# Antibody Fv variants against a bacterial DUF3791 domain-containing protein

A lysine flanked by an aspartate and a tyrosine marks the site on this bacterial DUF3791 domain-containing protein. All three lie in a helix, near a second helix that runs into a serine-rich loop.

Target sequence: MHTPYDFQLEEKPKVLQDTTNFLAYCIESYKFAKQYTGKQVISLFDKYGVLDYIIDCAGALHTTGEQYIIQDIDDYIASSGSKVTCKD

Starting Fv: VH: QITLKESGPTLVKPTQTLTLTCTFSGFSLSTSDAGVSWIRQPPGKALEWLASIWSRNLVRNNPSLKSRLTVTKDTSKNQVVLTMTNMDPVDTATYYCARTVIESIGSMGFDIWGQGTLVTVSS VL: DIQMTQSPSSLSTSVGDRVTITCRASQDIDNALAWYQQKPGKAPKLLIYAASSLQSGVASRFSGSGSGTDFTFTISSLQPEDVATYFCQQDLSRPFTFGQGTKLEIK

Predicted complex (target, then binder):
């Protein structure tokens, strides 16, 4: 019988509840890295479904550094969304 | 050599559903980073982008037509299928499918097109 | 939606002439613009992407320039095979929209 302390897995719903803040972080990080405007980043992300990708992969991406996140978004776009699983 | 070809009915009555199939060769939606897009051209008018589908489950529709469009793929047959509901005479156009590539991270292109098929919507 | 307006709507000129076609976007699209050639009864052919990048296999007499809202397409020396309608298209945001076209003819 597992104890209540095994509820560390419930922190994933908390991370999902914070997903809006993480989306904003990814957008701002990408904006500065590429020297795009916010509108350009939003349009690019909408074009290739990047927002949905970030939402689906927030748990894995949230544990990585900023440069990794930017590169992972670039890789996702370049693959035309062909990658189905989150990168570590 | 990369080719695409549109097939389906050329005459559709108002309110009916149009189903068009794009059959392509020389590339694969399971092993390439390419996509397929549907674009139409009413007689004498500008091209209108309808939808794009990529190697995985990513589909992007023209927002004004979202409720009427469904795009699916069968990667084993190298086919993409467009379904468009509630057809109206204003939907009369030549319908194209085109290979869609990411030319650079801010840019995409419809680099190879099918010959197109004219669909007439008339009573 | 981002509207794309081309000028002129038609153009008649001589073999060897320099041809200039313009395209204006209703809002800033940075360089997210492509140019297509369409001959009568044929599908469009991609010539230029990212405003100025020449597609592989396209003749070097074709070029593009501009950013933001004002874009130019140029044929440095018109050839007989260049008789066609030319379209610009923005790919910044959905729906990806096309200009109405410029019909190019030889005198």
């Amino acid at each position: 019988m597992h104890t209540p302390y095994d509820f560390q897995l419930e922190e994933k719903p908390k991370v999902l509840q914070d997903t809006t803040n993480f989306l904003a972080y990814c957008i701002e990080s990408y904006k500065f890295a590429k020297q795009y405007t916010g509108k350009q980043v939003i349009s690019l992300f909408d074009k290739y479904g990047v927002l949905d990708y970030i939402i689906d992969c927030a748990g894995a991406l949230h544990t990585t550094g900023e440069q990794y996140i930017i590169q992972d978004i670039d890789d996702y776009i370049a693959s035309s969304g062909s990658k189905v699983t989150c990168k570590d | 050599q990369i080719t695409l070809k549109e097939s389906g009915p050329t005459l559709v009555k108002p309110t009916q559903t149009l189903t068009l199939t794009c059959t392509f060769s020389g590339f694969s939606l399971s092993t390439s980073d390419a996509g397929v897009s549907w674009i139409r051209q009413p007689p004498g008018k500008a091209l209108e982008w309808l939808a794009s589908i990529w190697s995985r489950n990513l589909v992007r529709n023209n927002p004004s037509l979202k409720s009427r469009l469904t795009v699916t793929k069968d990667t084993s047959k190298n086919q993409v299928v467009l379904t468009m509901t509630n057809m109206d005479p204003v939907d009369t156009a030549t319908y194209y499918c085109a290979r869609t590539v990411i030319e650079s991270i801010g840019s995409m292109g419809f680099d190879i097109w099918g010959q197109g098929t004219l669909v007439t919507v008339s009573s | 939606d981002i509207q794309m307006t081309q000028s002129p709507s038609s153009l008649s000129t001589s073999v060897g002439d320099r041809v200039t076609i313009t395209c204006r976007a209703s809002q800033d699209i940075d360089n997210a613009l492509a140019w297509y050639q369409q001959k009568p009864g044929k599908a469009p052919k991609l010539l230029i992407y990212a405003a100025s990048s020449l597609q592989s296999g396209v003749a070097s007499r074709f070029s593009g320039s501009g950013s933001g809202t004002d874009f130019t397409f140029t044929i440095s020396s018109l050839q007989p095979e260049d008789v066609a309608t030319y379209f610009c298209q923005q790919d910044l945001s959905r729906p990806f929209t096309f200009g109405q076209g410029t019909k190019l003819e030889i005198k």

Every structure and binding effect here is computed, and none is measured. Numbering is sequential along each chain, and residues marked heavy-chain or light-chain belong to the Fv. Each mutant is built on and compared with the reference, the best design up to that point.

## Light-chain F96Y

In the light-chain F96Y mutant, predicted recognition of the target is improved over the starting Fv. Either ring at this CDR-L3 position rests against target K47, so the local contact does not explain the gain. The pose shifts: heavy-chain I102 reaches target K47, heavy-chain I105 meets target Y36, and light-chain D30 hydrogen-bonds to target T37, while some contacts with target S79 and S80 go. This mutant becomes the reference.

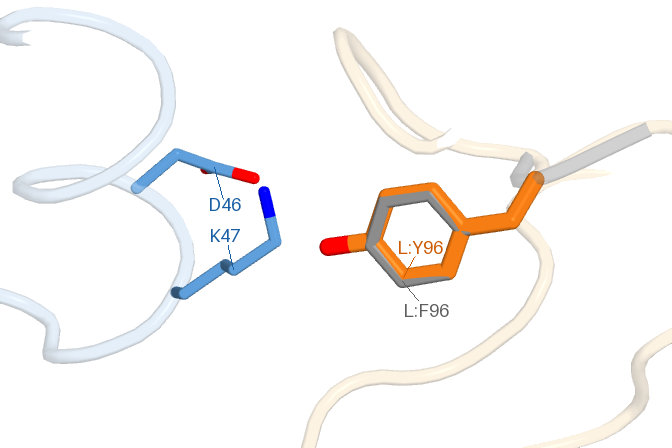
Light-chain F96Y near target D46 and K47, with the old binder laid onto the new pose, the old side chain gray, the new one orange and target residues blue. Here and below, any dashes link polar atoms that lie close in one sampled model; the description keeps to bonds found in a majority of the models.

## Light-chain R94L

If light-chain R94L is introduced, binding is predicted to weaken sharply. The CDR-L3 arginine forms a salt bridge with target D46, which an uncharged leucine cannot make. The mutant has no reliable pose, so the lost charge pair is only the likely cause. The arginine stays.

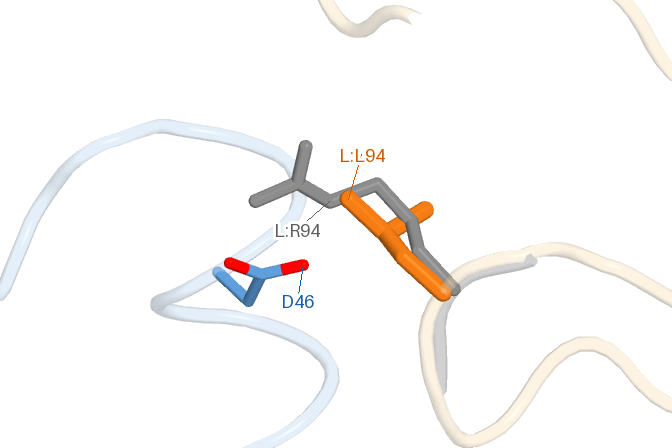
Light-chain R94L laid onto the earlier pose, beside target D46.

## Heavy-chain R56Y + light-chain R94Y

Together, heavy-chain R56Y + light-chain R94Y greatly lower predicted affinity. In the reference, the first arginine, in CDR-H2, lies against target S80 and S82, and the second pairs with target D46. The mutant cannot be placed with confidence. Losing that salt bridge again could suffice, though the heavy-chain edit may contribute. Neither edit is kept.

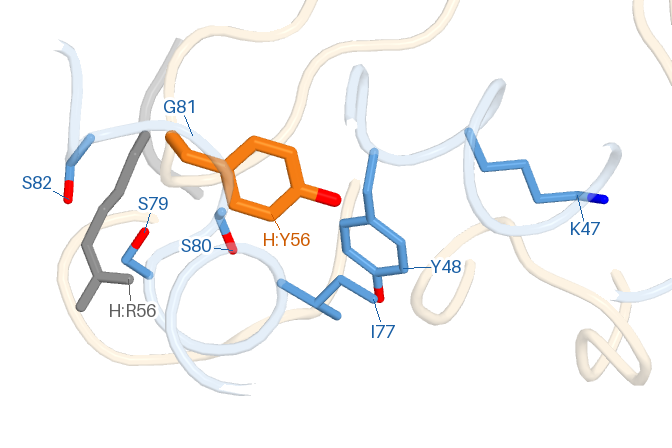
Heavy-chain R56Y laid onto the earlier pose, near target Y48, S80 and S82.

## Light-chain D30L + Y96F

As a result of light-chain D30L + Y96F, predicted affinity is gained. In CDR-L1, the aspartate's hydrogen bond to target T37 gives way to leucine packing against target Y36 and Q40, whose ring and methylene groups plausibly suit a nonpolar partner. The restored phenylalanine still meets target K47, and a shift in pose returns heavy-chain D33 to target S79 and S80. This new reference differs from the start only by light-chain D30L, so its advantage over the start belongs to the leucine.

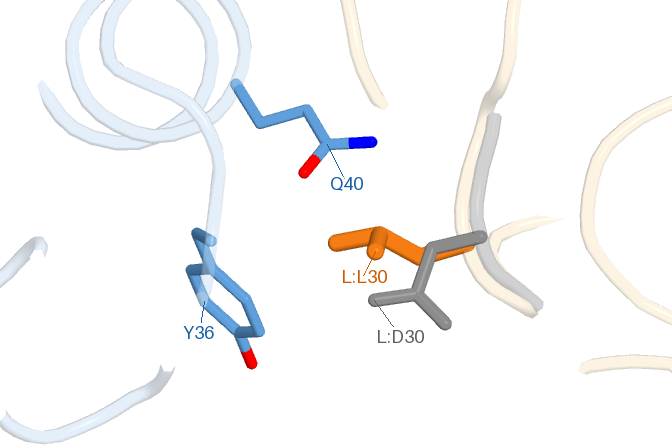
Light-chain D30L with target Y36 and Q40, the old binder laid onto the new pose.

## Light-chain F96I

With light-chain F96I, modelled recognition is far poorer than in the reference. No dependable pose emerges once isoleucine replaces the ring beside target K47. A flat aromatic face probably supports the long, charged lysine side chain better than a short branched group can. The phenylalanine is retained.

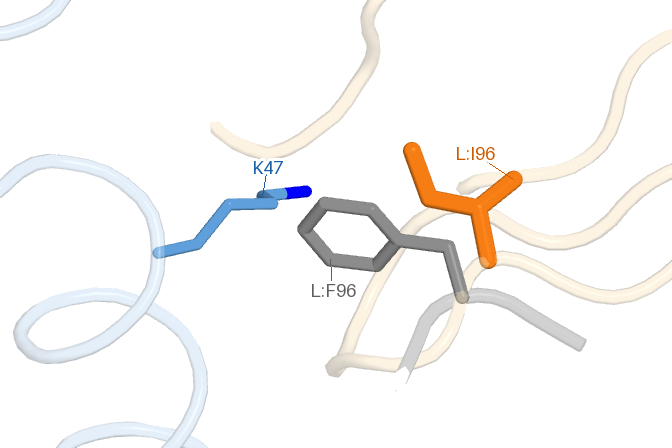
Light-chain F96I beside target K47.

## Light-chain D91Y + F96W

If light-chain D91Y + F96W is introduced, binding is expected to become much weaker. Both CDR-L3 positions engage target K47 in the reference, the aspartate through a salt bridge and a backbone hydrogen bond, the phenylalanine through packing. Removing the charge while enlarging both side chains may crowd out the lysine, but the mutant's pose is uncertain and the two effects cannot be separated. Both edits are dropped.

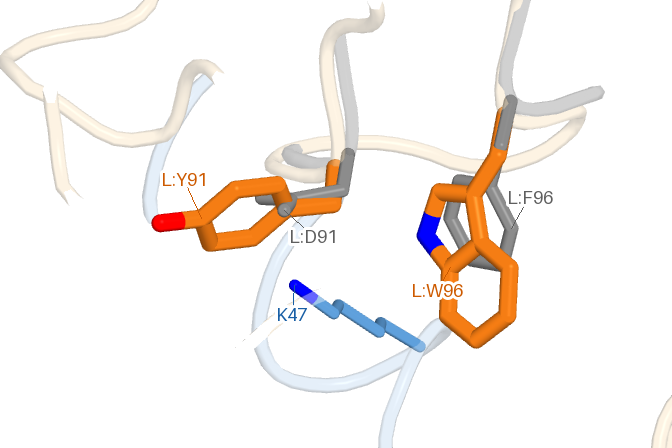
Light-chain D91Y + F96W laid onto the earlier pose, with target K47.

## Heavy-chain I105T + S107A

Here is what heavy-chain I105T + S107A does: it raises predicted affinity. The CDR-H3 isoleucine leans on target D74 and I77, whereas threonine finds no lasting partner. The alanine, like the serine before it, only grazes target K47 and Y48. Between the edits, heavy-chain G106 gains a backbone hydrogen bond to target Y48, which suggests a better-seated loop. Neither edit can be credited alone, and both pass into the reference.

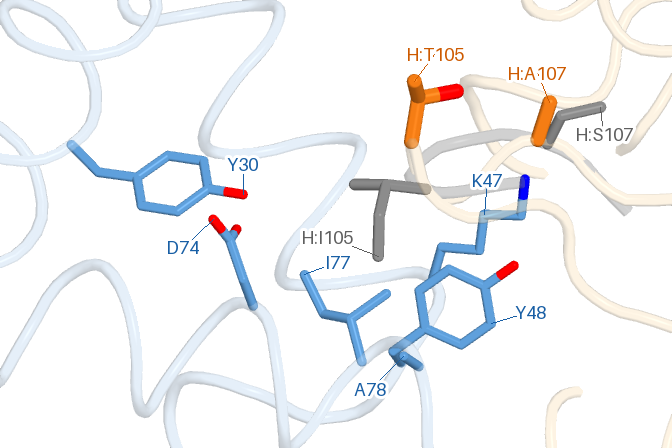
Heavy-chain I105T + S107A with target K47, Y48, D74 and I77.

## Heavy-chain D33R + R56K

With heavy-chain D33R + R56K, computed affinity is neither clearly gained nor lost. In CDR-H1, the aspartate's contacts with target S79 and S82 become a backbone hydrogen bond to target S80. In CDR-H2, the arginine's hydrogen bonds to target Y48, Y76 and S80 give way to lysine packing against target G81 and S82. This region seems to accept several polar arrangements. The reference stands.

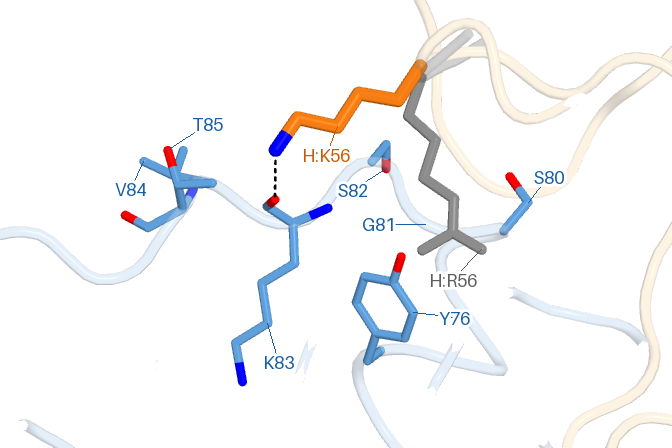
Heavy-chain R56K near target Y76, S80, G81 and S82.

## Light-chain L30D

In the light-chain L30D mutant, predicted recognition is much poorer than in the reference. Leucine covers target Y36 and Q40, while aspartate hardly reaches the glutamine. Light-chain D28 and L92 also lose their hold on target Q40, so the leucine appears to steady neighbouring contacts as well as making its own. It stays in place.

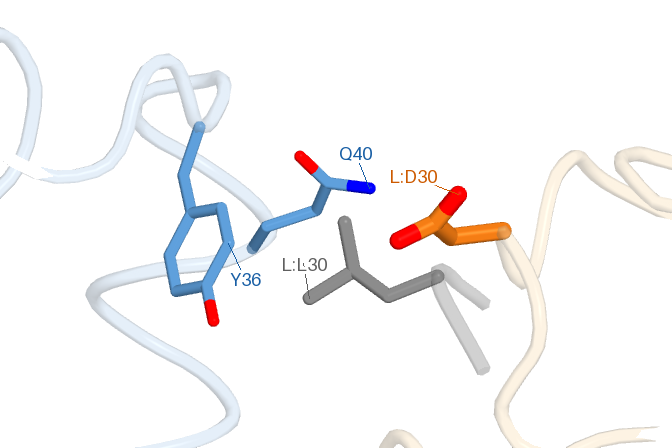
Light-chain L30D beside target Y36 and Q40.

## Heavy-chain D33S + light-chain F96I

If heavy-chain D33S + light-chain F96I is introduced, modelled binding falls steeply. The serine still touches target S79 and hydrogen-bonds through the backbone to target S80, in place of the aspartate's bond to target S82. The isoleucine has no stable contact with target K47, and heavy-chain R60 and light-chain L92 lose packing too. Light-chain F96I is the likelier cause, given its earlier effect alone. Neither edit is carried forward.

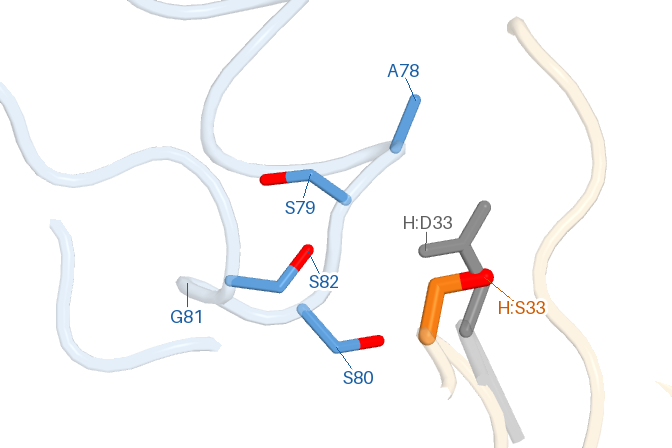
Heavy-chain D33S alongside target A78 through S82.

## Heavy-chain S55G

Heavy-chain S55G leaves predicted affinity essentially unchanged. The CDR-H2 serine hydrogen-bonds to the backbone of target G81, whereas glycine merely brushes target S80. That bond seems to add little, perhaps because water can take its place. The reference keeps the serine.

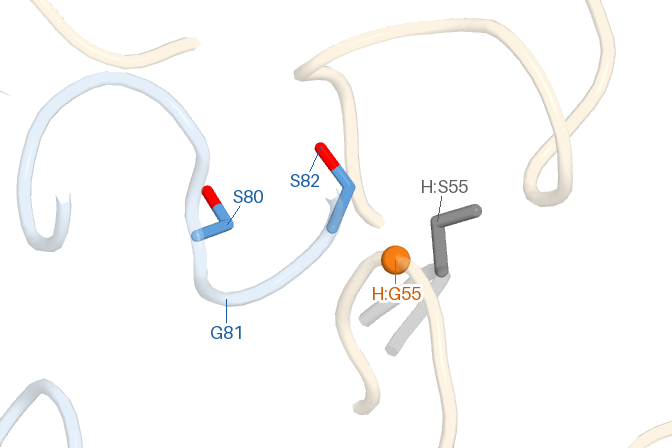
Heavy-chain S55G with target S80, G81 and S82.

## Heavy-chain R60K

As a result of heavy-chain R60K, little predicted affinity is gained or lost. Like the CDR-H2 arginine, lysine hydrogen-bonds to the backbone of target D46 and lies along target K47. It adds a salt bridge to target D46 without evident benefit, so either long, basic side chain appears to serve. The reference is unchanged.

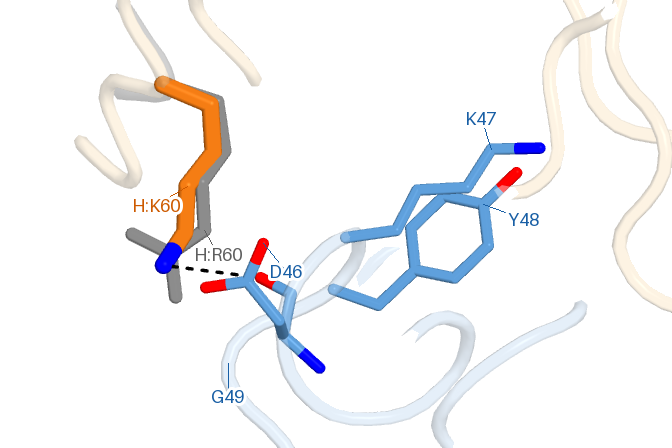
Heavy-chain R60K beside target D46 through G49.

## Light-chain L92F + F96Y

In the light-chain L92F + F96Y mutant, computed recognition is poorer than in the reference. The CDR-L3 leucine spans target Q40, S43 and L44, but phenylalanine reaches only the first two. The tyrosine keeps a ring against target K47, though heavy-chain R60 slips off that lysine and light-chain D28 loses its backbone bond to target Q40. Since the same tyrosine was favored earlier, a poor fit of light-chain F92 is plausible, but the background differs and the cause stays open. Both edits are set aside.

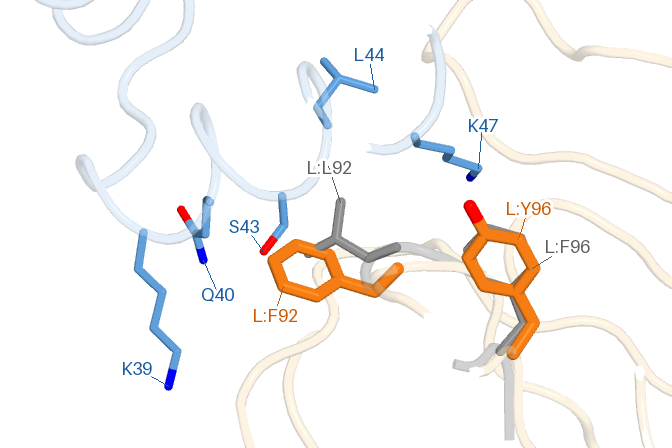
Light-chain L92F + F96Y with target Q40, S43, L44 and K47.

## Heavy-chain S32N + M108E

If heavy-chain S32N + M108E is introduced, binding is predicted to weaken greatly. The CDR-H1 serine scarcely meets target S82, while asparagine packs against target S79 and forms a bond between their backbones. In CDR-H3, methionine packing on target K47 is exchanged for a glutamate hydrogen bond to target Y48. The pose moves, parting heavy-chain W54 from target Y48 and heavy-chain R56 from target Y76. The new bonds apparently cannot repay these losses. Neither edit is isolated, and neither is kept.

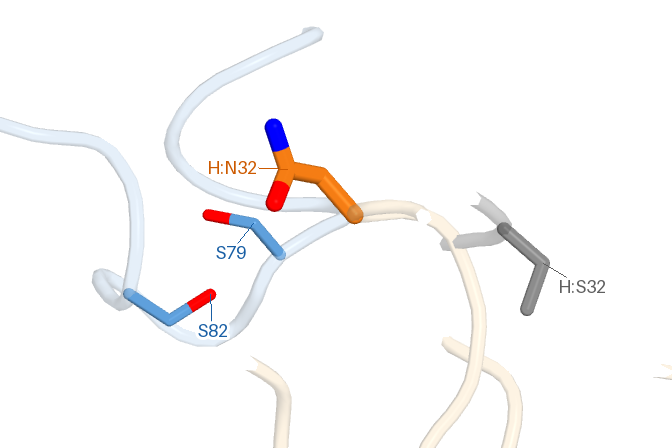
Heavy-chain S32N with target S79 and S82, the old binder laid onto the new pose.

## Heavy-chain S32E + S55V

Heavy-chain S32E + S55V keeps modelled affinity about level. The glutamate gives up a faint contact with target S82 and finds no other. The valine trades the serine's hydrogen bond to target G81 for packing against target S82, and heavy-chain L58 picks up target G49. These small exchanges seem to balance, and the reference remains.

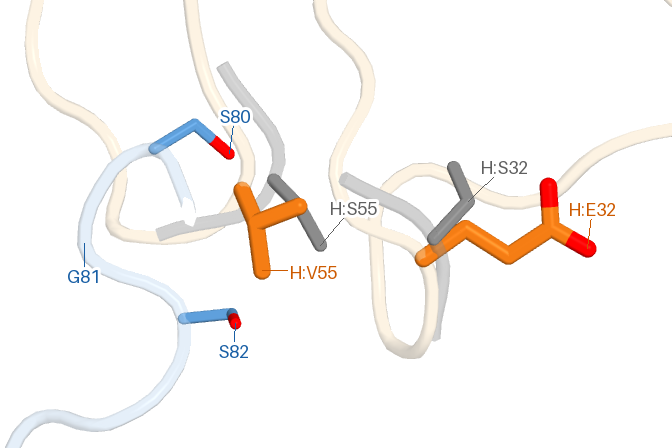
Heavy-chain S32E + S55V near target S80, G81 and S82.

## Heavy-chain I105T + S107A with light-chain D30L

The best design overall carries these three edits and is predicted to bind far better than the start.

Final Fv: VH: QITLKESGPTLVKPTQTLTLTCTFSGFSLSTSDAGVSWIRQPPGKALEWLASIWSRNLVRNNPSLKSRLTVTKDTSKNQVVLTMTNMDPVDTATYYCARTVIESTGAMGFDIWGQGTLVTVSS VL: DIQMTQSPSSLSTSVGDRVTITCRASQDILNALAWYQQKPGKAPKLLIYAASSLQSGVASRFSGSGSGTDFTFTISSLQPEDVATYFCQQDLSRPFTFGQGTKLEIK

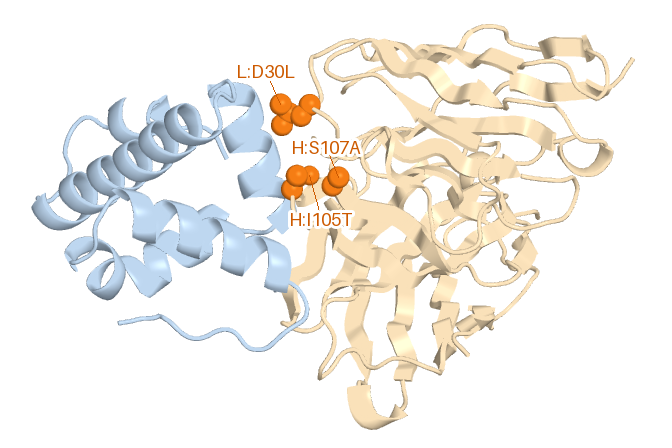
The whole final complex, with the target pale blue, the Fv pale orange and side chains that differ from the start as orange spheres.

The predictions favor a binder that surrounds target K47, with an acid at light-chain 91, a phenylalanine or tyrosine ring at light-chain 96 and methionine at heavy-chain 108. The acid and the methionine are changed only in paired edits, so their roles are less certain. Target D46 is best met by arginine at light-chain 94, with arginine or lysine at heavy-chain 60. Target Y48 takes nonpolar packing from heavy-chain W54, L58 and I102, plus a backbone bond from heavy-chain G106 when threonine and alanine flank it.

Around target Y36, Q40 and L44, the models favor leucines at light-chain 30 and 92. Heavy-chain 32, 33, 55 and 56, facing the serine-rich loop, each tolerate some change, though none of those tried brings a predicted gain.

The predictions argue against aspartate at light-chain 30, isoleucine at light-chain 96 and loss of the positive charge at light-chain 94. They also disfavor the bulkier aromatic pairs tried in CDR-L3 and heavy-chain S32N + M108E, all of which alter the surroundings of target K47.